The starting design is an antibody Fv, a heavy chain (HC) paired with a light chain (LC), and the model finds no settled way for it to sit on its target, a plasmid stabilization protein from Methylosinus.

Target: MARLVVTKLAEADLAGILAGVASEAGVGTAEKYCARFESFFDRLSVYPESYPTRPSLGSHIRVGVVFPYLVIYRHDAAEDMIGVLRILHGRRDITRDLLRA

Starting design: VH: QVQLVQSGGGVVQPRRSLRLSCAASGFTFSKYYMHWVRQAPGKGLEWVAVIKHDGSEKYYADSVKGRFTVSRDNSKNTLYLQMNSLRAEDTSVYYCARGYGEEESFFYFVYPLDTWGQGTLVTVSS VL: QPVLTQPPSASGSPGQRVTISCSGSSSFQKYRPVNWYQQLPGTAPKLLIYSDNKRPSGVPDRFSGSKSGTSASLAISGLQSEDEAVYYCAANGYSSGNDYVFGGGTKLTVL

Folding the sequences together gives this model.
Amino acid sequence: MARLVVTKLAEADLAGILAGVASEAGVGTAEKYCARFESFFDRLSVYPESYPTRPSLGSHIRVGVVFPYLVIYRHDAAEDMIGVLRILHGRRDITRDLLRA
Amino acid sequence: QVQLVQSGGGVVQPRRSLRLSCAASGFTFSKYYMHWVRQAPGKGLEWVAVIKHDGSEKYYADSVKGRFTVSRDNSKNTLYLQMNSLRAEDTSVYYCARGYGEEESFFYFVYPLDTWGQGTLVTVSS
Amino acid sequence: QPVLTQPPSASGSPGQRVTISCSGSSSFQKYRPVNWYQQLPGTAPKLLIYSDNKRPSGVPDRFSGSKSGTSASLAISGLQSEDEAVYYCAANGYSSGNDYVFGGGTKLTVL
Repeated sequence: MARLVVTKLAEADLAGILAGVASEAGVGTAEKYCARFESFFDRLSVYPESYPTRPSLGSHIRVGVVFPYLVIYRHDAAEDMIGVLRILHGRRDITRDLLRA
Repeated sequence: QVQLVQSGGGVVQPRRSLRLSCAASGFTFSKYYMHWVRQAPGKGLEWVAVIKHDGSEKYYADSVKGRFTVSRDNSKNTLYLQMNSLRAEDTSVYYCARGYGEEESFFYFVYPLDTWGQGTLVTVSS
Repeated sequence: QPVLTQPPSASGSPGQRVTISCSGSSSFQKYRPVNWYQQLPGTAPKLLIYSDNKRPSGVPDRFSGSKSGTSASLAISGLQSEDEAVYYCAANGYSSGNDYVFGGGTKLTVL
């Protein structure tokens, strides 16, 4: 199983998403989304290369989905690590600049 | 053998400046993120700054932002910390430390500080 | 700014097992790897454990790390007098504040 880490930017993304969902649809809905993200991270730790690479975004960058959100991550096979870099709504244009701190 | 040798410490008056140096050997310096960490007398460790392997990105602790500048000269395998507007609370042993050794990475913050310099005492005293 | 909380001190007798805790202040701490550093008196810190539970070359296997949720632990089995040191946990910072954070340190005394 790969070790999954969440970056500072991805943590802020997810916190904003859950706060927005709680405000618009209630705490119970936000808890359901939190559980979906945790389930996704658990599956990704077992199958780190289950989503295709996106070379235009950088070396070893992959894009997973927790609808309607995209989970931008990198798998470092040598270190057996996954870095979750950003979690963005699927309507956003994804660029290399969005992946930087 | 991987080694970091520090210099440039000393006693300095408040509001003055000091530059610390950290000379690297035994590894490809230009491939590694480098850090500064300080320790006030009798206190714990405090992270100060990080610089990307090519010098293009730099990040600072809130306590030193605007006063301290980290830099590197990859042709001389040397890391620097320029400390301006020094205050009594900047009195510490300053350590340089080697971080993540990849050319492109968003992982620099999760990897350990695996090699440390010997420390350089800076005392800010009237 | 995230806070890593360690007990200020710990103690044990030679041959015993001691543990040192490190608690994070954020619910996302479980996704933040924890590193451990040993600082012997009068010396620079030394990497002891990285990525929660991995030992660098040259660190004895009687040092071990673990993490459960937002709490990390350093365990030292077969305690020896040379283990008397200050132990720091560290992790990356959160969305505001410093990019790297140390715990307050735990002074281990070998009785």

Positions run sequentially along each chain rather than following an antibody numbering scheme. All structures and binding outcomes here are computed estimates, and none has been measured. Each candidate is compared with the reference, the best design up to that point.

What happens with F to W at position 109, in HC CDR3?

Prediction: The mutation is neutral, and the starting design remains the reference. One aromatic side chain replaces another, and neither gives a reliable pose.

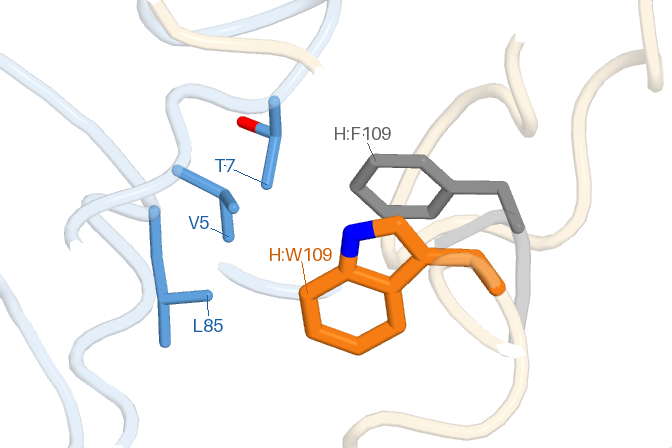
HC F to W at position 109, with the old side chain gray, the new one orange and target V5, T7 and L85 blue. Only one of the repeated predictions is pictured each time, with dashes for its possible hydrogen bonds; the text follows the consensus of the predictions, so the two can differ.

How does F to D at position 28, in LC CDR1, fare?

Prediction: The candidate scores below the reference. A hydrophobic ring gives way to a small acid, but with both poses uncertain, no contact explains the decline.

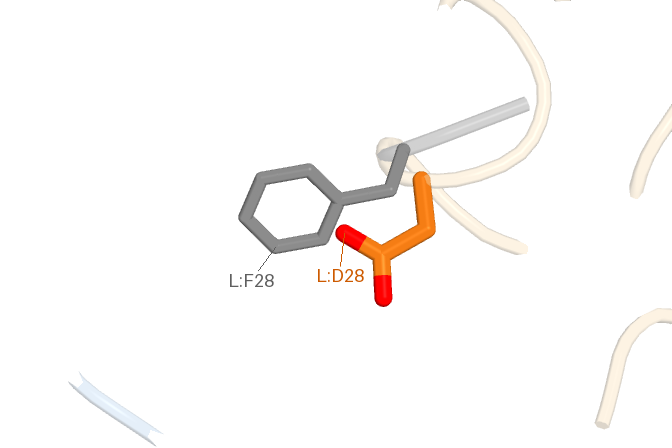
LC F to D at position 28, with the old binder laid onto the new pose and no target residue close enough to draw.

What about D to F at position 52, in LC CDR2?

Prediction: The effect is negative. The loop trades a charge for a nonpolar ring, and the binder's placement stays unresolved.

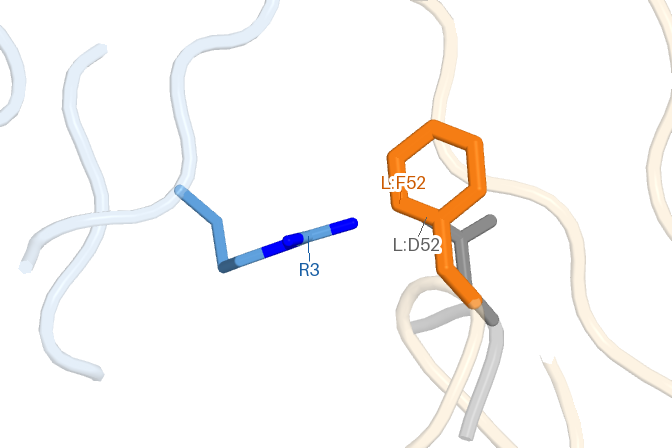
LC D to F at position 52, shown with target R3.

What does V to Q at position 110, in HC CDR3, do?

Prediction: This is expected to be a weaker binder. Q is longer and more polar than V, though neither version has dependable contacts to compare.

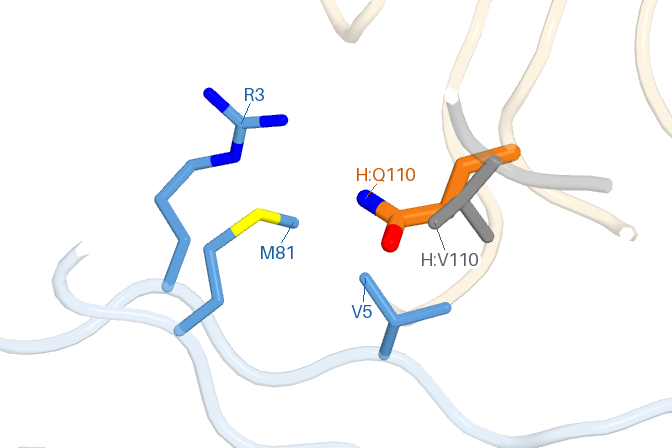
HC V to Q at position 110, shown with target R3, V5 and M81.

What follows from F to N at position 109, in HC CDR3?

Prediction: The mutation is deleterious, again without a settled pose. Since W is tolerated here, the position may prefer a large aromatic to a small amide.

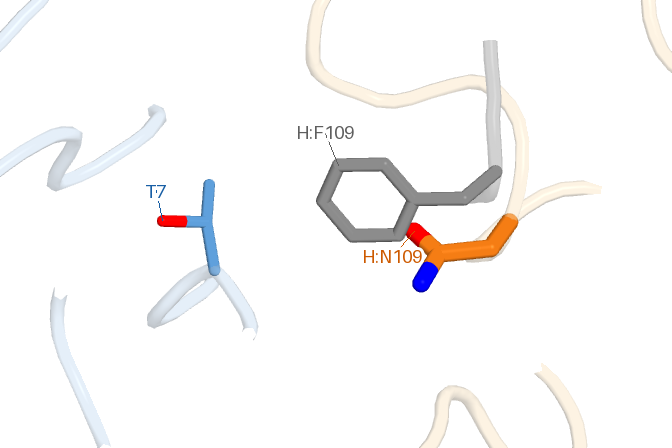
HC F to N at position 109, shown with target T7.

How about Y to M at position 31, in LC CDR1?

Prediction: The modelled interaction gets weaker. A flexible chain replaces a rigid ring, but the poses are too uncertain to show why that matters.

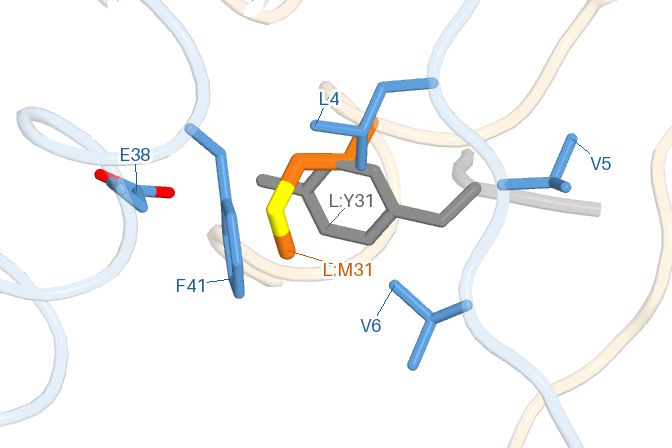
LC Y to M at position 31, shown with target L4, V5, V6, E38 and F41.

What comes of R to S at position 32, in LC CDR1?

Prediction: The effect is positive, and this candidate becomes the reference. A pose now emerges, although LC S32 makes no consistent contact with the target. The gain may come from removing a bulky, positively charged side chain, but the contacts do not establish this.

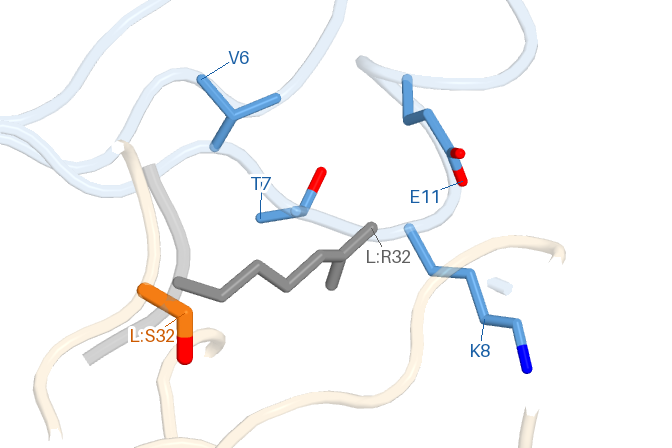
LC R to S at position 32, shown with target V6, T7, K8 and E11.

How does N to L at position 98, in LC CDR3, compare?

Prediction: It scores far below the reference. LC N98 only grazes target K8, yet with L there the pose becomes unreliable. So faint a contact hardly explains the loss, and N may instead support the loop's shape.

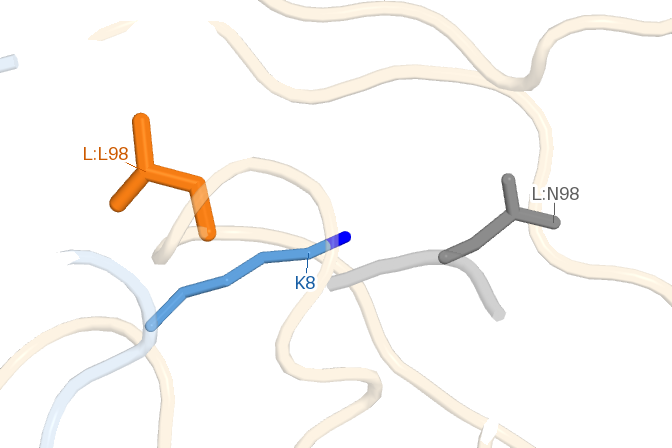
LC N to L at position 98, laid onto the earlier design's pose and shown with target K8.

What happens with P to F at position 33, in LC CDR1?

Prediction: The candidate is expected to be a much stronger binder and becomes the reference, keeping LC S32. LC P33 rests against R3 and V5 on a target strand, and F33 holds both while also reaching M81. The larger ring probably covers this mostly nonpolar patch more fully.

The interface adjusts elsewhere too. HC S105 gains a hydrogen bond to target E79, and HC F106 settles against target T7 and R74. Meanwhile HC F109 leaves target T7, LC Y31 loses its backbone hydrogen bond with target V6, and LC D52 stops packing against target R3.

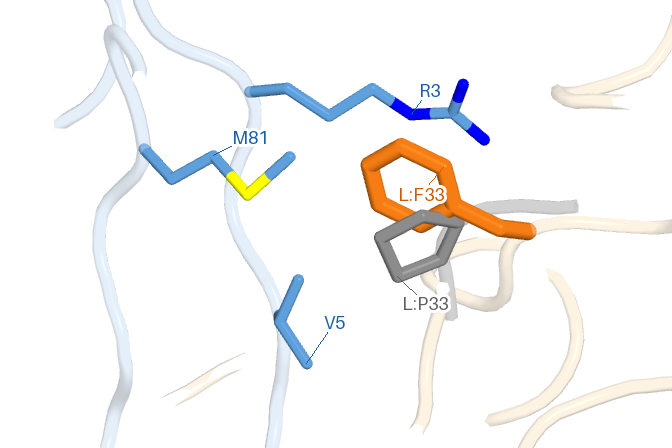
LC P to F at position 33, shown with target R3, V5 and M81.

What does F to Y at position 107, in HC CDR3, do?

Prediction: The effect is strongly negative. HC F107 lies against target V5, D76, M81, I82 and G83. Y keeps V5, M81 and G83 and forms a hydrogen bond to D76, but no longer packs against D76 or I82.

Nearby, HC S105 loses its bond to target E79, HC F106 leaves target T7, and HC V110 leaves target M81. HC F109 picks up target T7 and HC Y59 meets target A101, while HC K52 comes near the like charge of target R100. Accommodating the hydroxyl seems to shift the binder, costing more than the new bond provides.

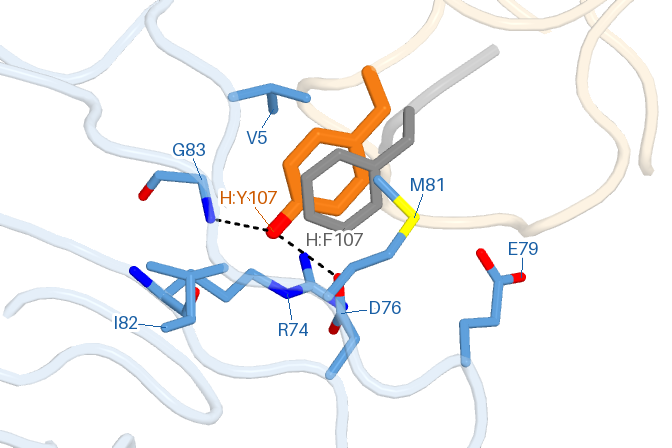
HC F to Y at position 107, shown with target residues including V5, D76, M81, I82 and G83.

What about F to E at position 33, in LC CDR1?

Prediction: The modelled interaction gets much weaker. The ring's contacts with target R3, V5 and M81 give way to an uncertain pose. An acid could in principle pair with R3, but it likely suits V5 and M81 poorly.

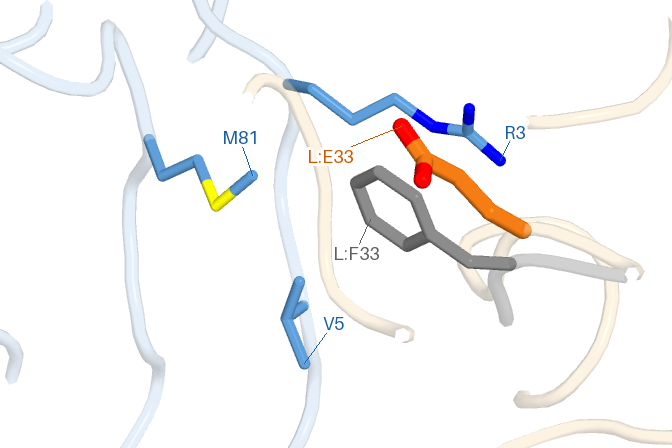
LC F to E at position 33, laid onto the earlier design's pose and shown with target R3, V5 and M81.

How does Y to I at position 31, in LC CDR1, fare?

Prediction: The mutation is highly deleterious. LC Y31 nestles against target L4, V6 and F41, whereas I leaves no dependable pose. Together with the earlier M candidate, this suggests that hydrophobicity alone cannot replace the shape and reach of Y.

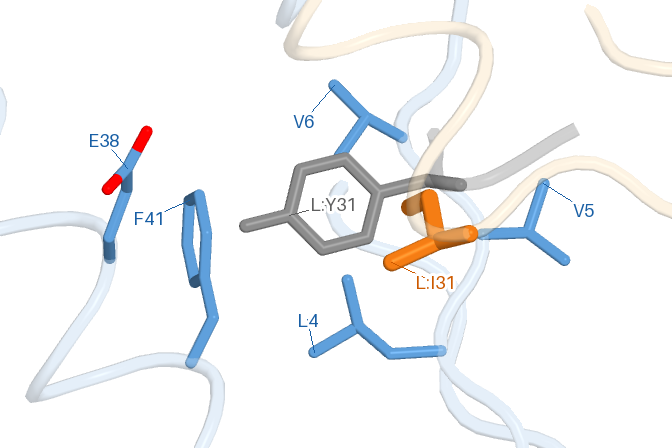
LC Y to I at position 31, laid onto the earlier design's pose and shown with target L4, V5, V6, E38 and F41.

What follows from N to W at position 98, in LC CDR3?

Prediction: The candidate scores far below the reference. The light touch of N on target K8 is replaced by an unresolved pose. Like L, W may be too bulky or nonpolar for this loop.

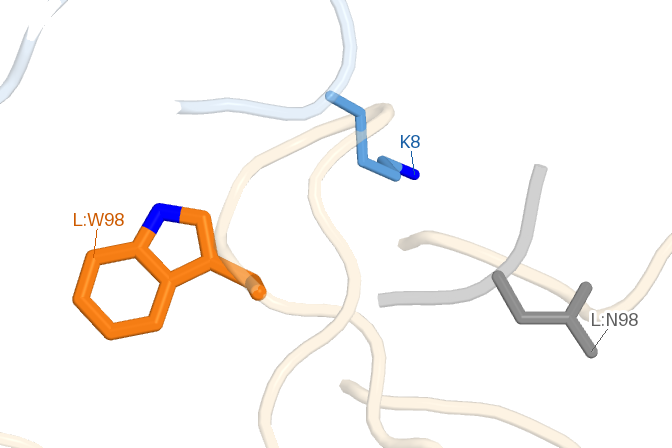
LC N to W at position 98, laid onto the earlier design's pose and shown with target K8.

What comes of F to S at position 28, in LC CDR1?

Prediction: A much weaker binder is expected. LC F28 bridges target V6 on the strand and E11 and L14 on a helix, and with S the model cannot place the binder confidently. Both S and the earlier D probably lack the nonpolar surface to span this site.

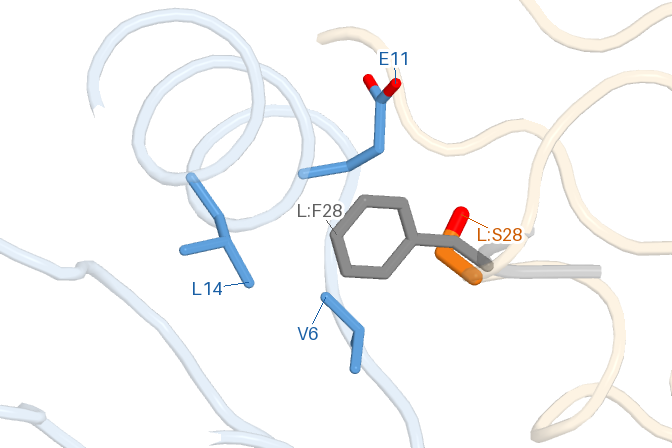
LC F to S at position 28, laid onto the earlier design's pose and shown with target V6, E11 and L14.

How about S to G at position 105, in HC CDR3?

Prediction: The effect is sharply negative, and the pose becomes uncertain. HC S105 forms a hydrogen bond with E79 in a target loop. G has no hydroxyl to offer and may also loosen the CDR.

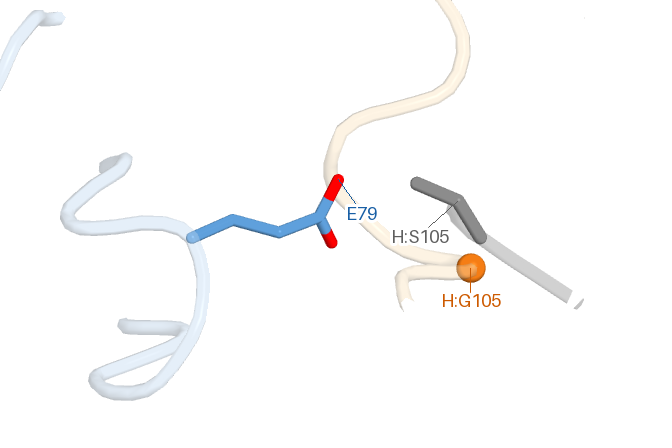
HC S to G at position 105, laid onto the earlier design's pose and shown with target E79.

How does N to R at position 98, in LC CDR3, compare?

Prediction: The modelled interaction gets far weaker. Where N brushes target K8, R yields no trustworthy pose. Charge repulsion could contribute, but uncharged L and W also score poorly, so the shared cause is more plausibly size or loop geometry.

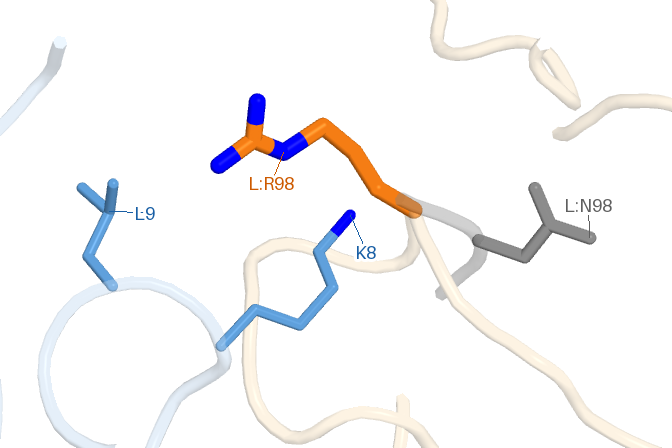
LC N to R at position 98, laid onto the earlier design's pose and shown with target K8 and L9.

The best design overall carries two LC mutations, R to S at position 32 and P to F at position 33. It scores far above the start and has a confident predicted interface.

Final design: VH: QVQLVQSGGGVVQPRRSLRLSCAASGFTFSKYYMHWVRQAPGKGLEWVAVIKHDGSEKYYADSVKGRFTVSRDNSKNTLYLQMNSLRAEDTSVYYCARGYGEEESFFYFVYPLDTWGQGTLVTVSS VL: QPVLTQPPSASGSPGQRVTISCSGSSSFQKYSFVNWYQQLPGTAPKLLIYSDNKRPSGVPDRFSGSKSGTSASLAISGLQSEDEAVYYCAANGYSSGNDYVFGGGTKLTVL

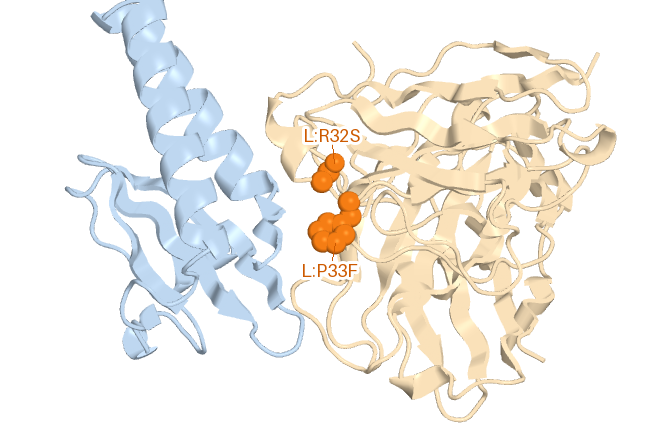
The whole final complex, with the target pale blue, the binder pale orange and the side chains that differ from the start as orange spheres.

On this target, the predictions favor aromatic side chains along both sides of the strand from R3 to V6. LC F33 and HC F107 cover target V5 and M81, joined by HC V110, with HC F109 also on V5 and HC F106 on target T7, R74 and L85. LC F28 and Y31 cover target V6 and its neighboring helices.

Polar contacts surround this core. HC S105 and Y111 form hydrogen bonds to target E79, LC Y94 to the backbone of target V6, and LC S95 to target E11. LC K30, D52 and D99 make salt bridges with target E38, R3 and K8, respectively, though most of these polar contacts are not tested individually.

The predictions also favor a small S over R at LC 32, whose backbone bonds to target R3 in the final model, and retaining LC N98 and HC S105. They argue against removing the rings at LC 28, 31 and 33, adding a hydroxyl to HC F107, or putting a larger side chain at LC 98.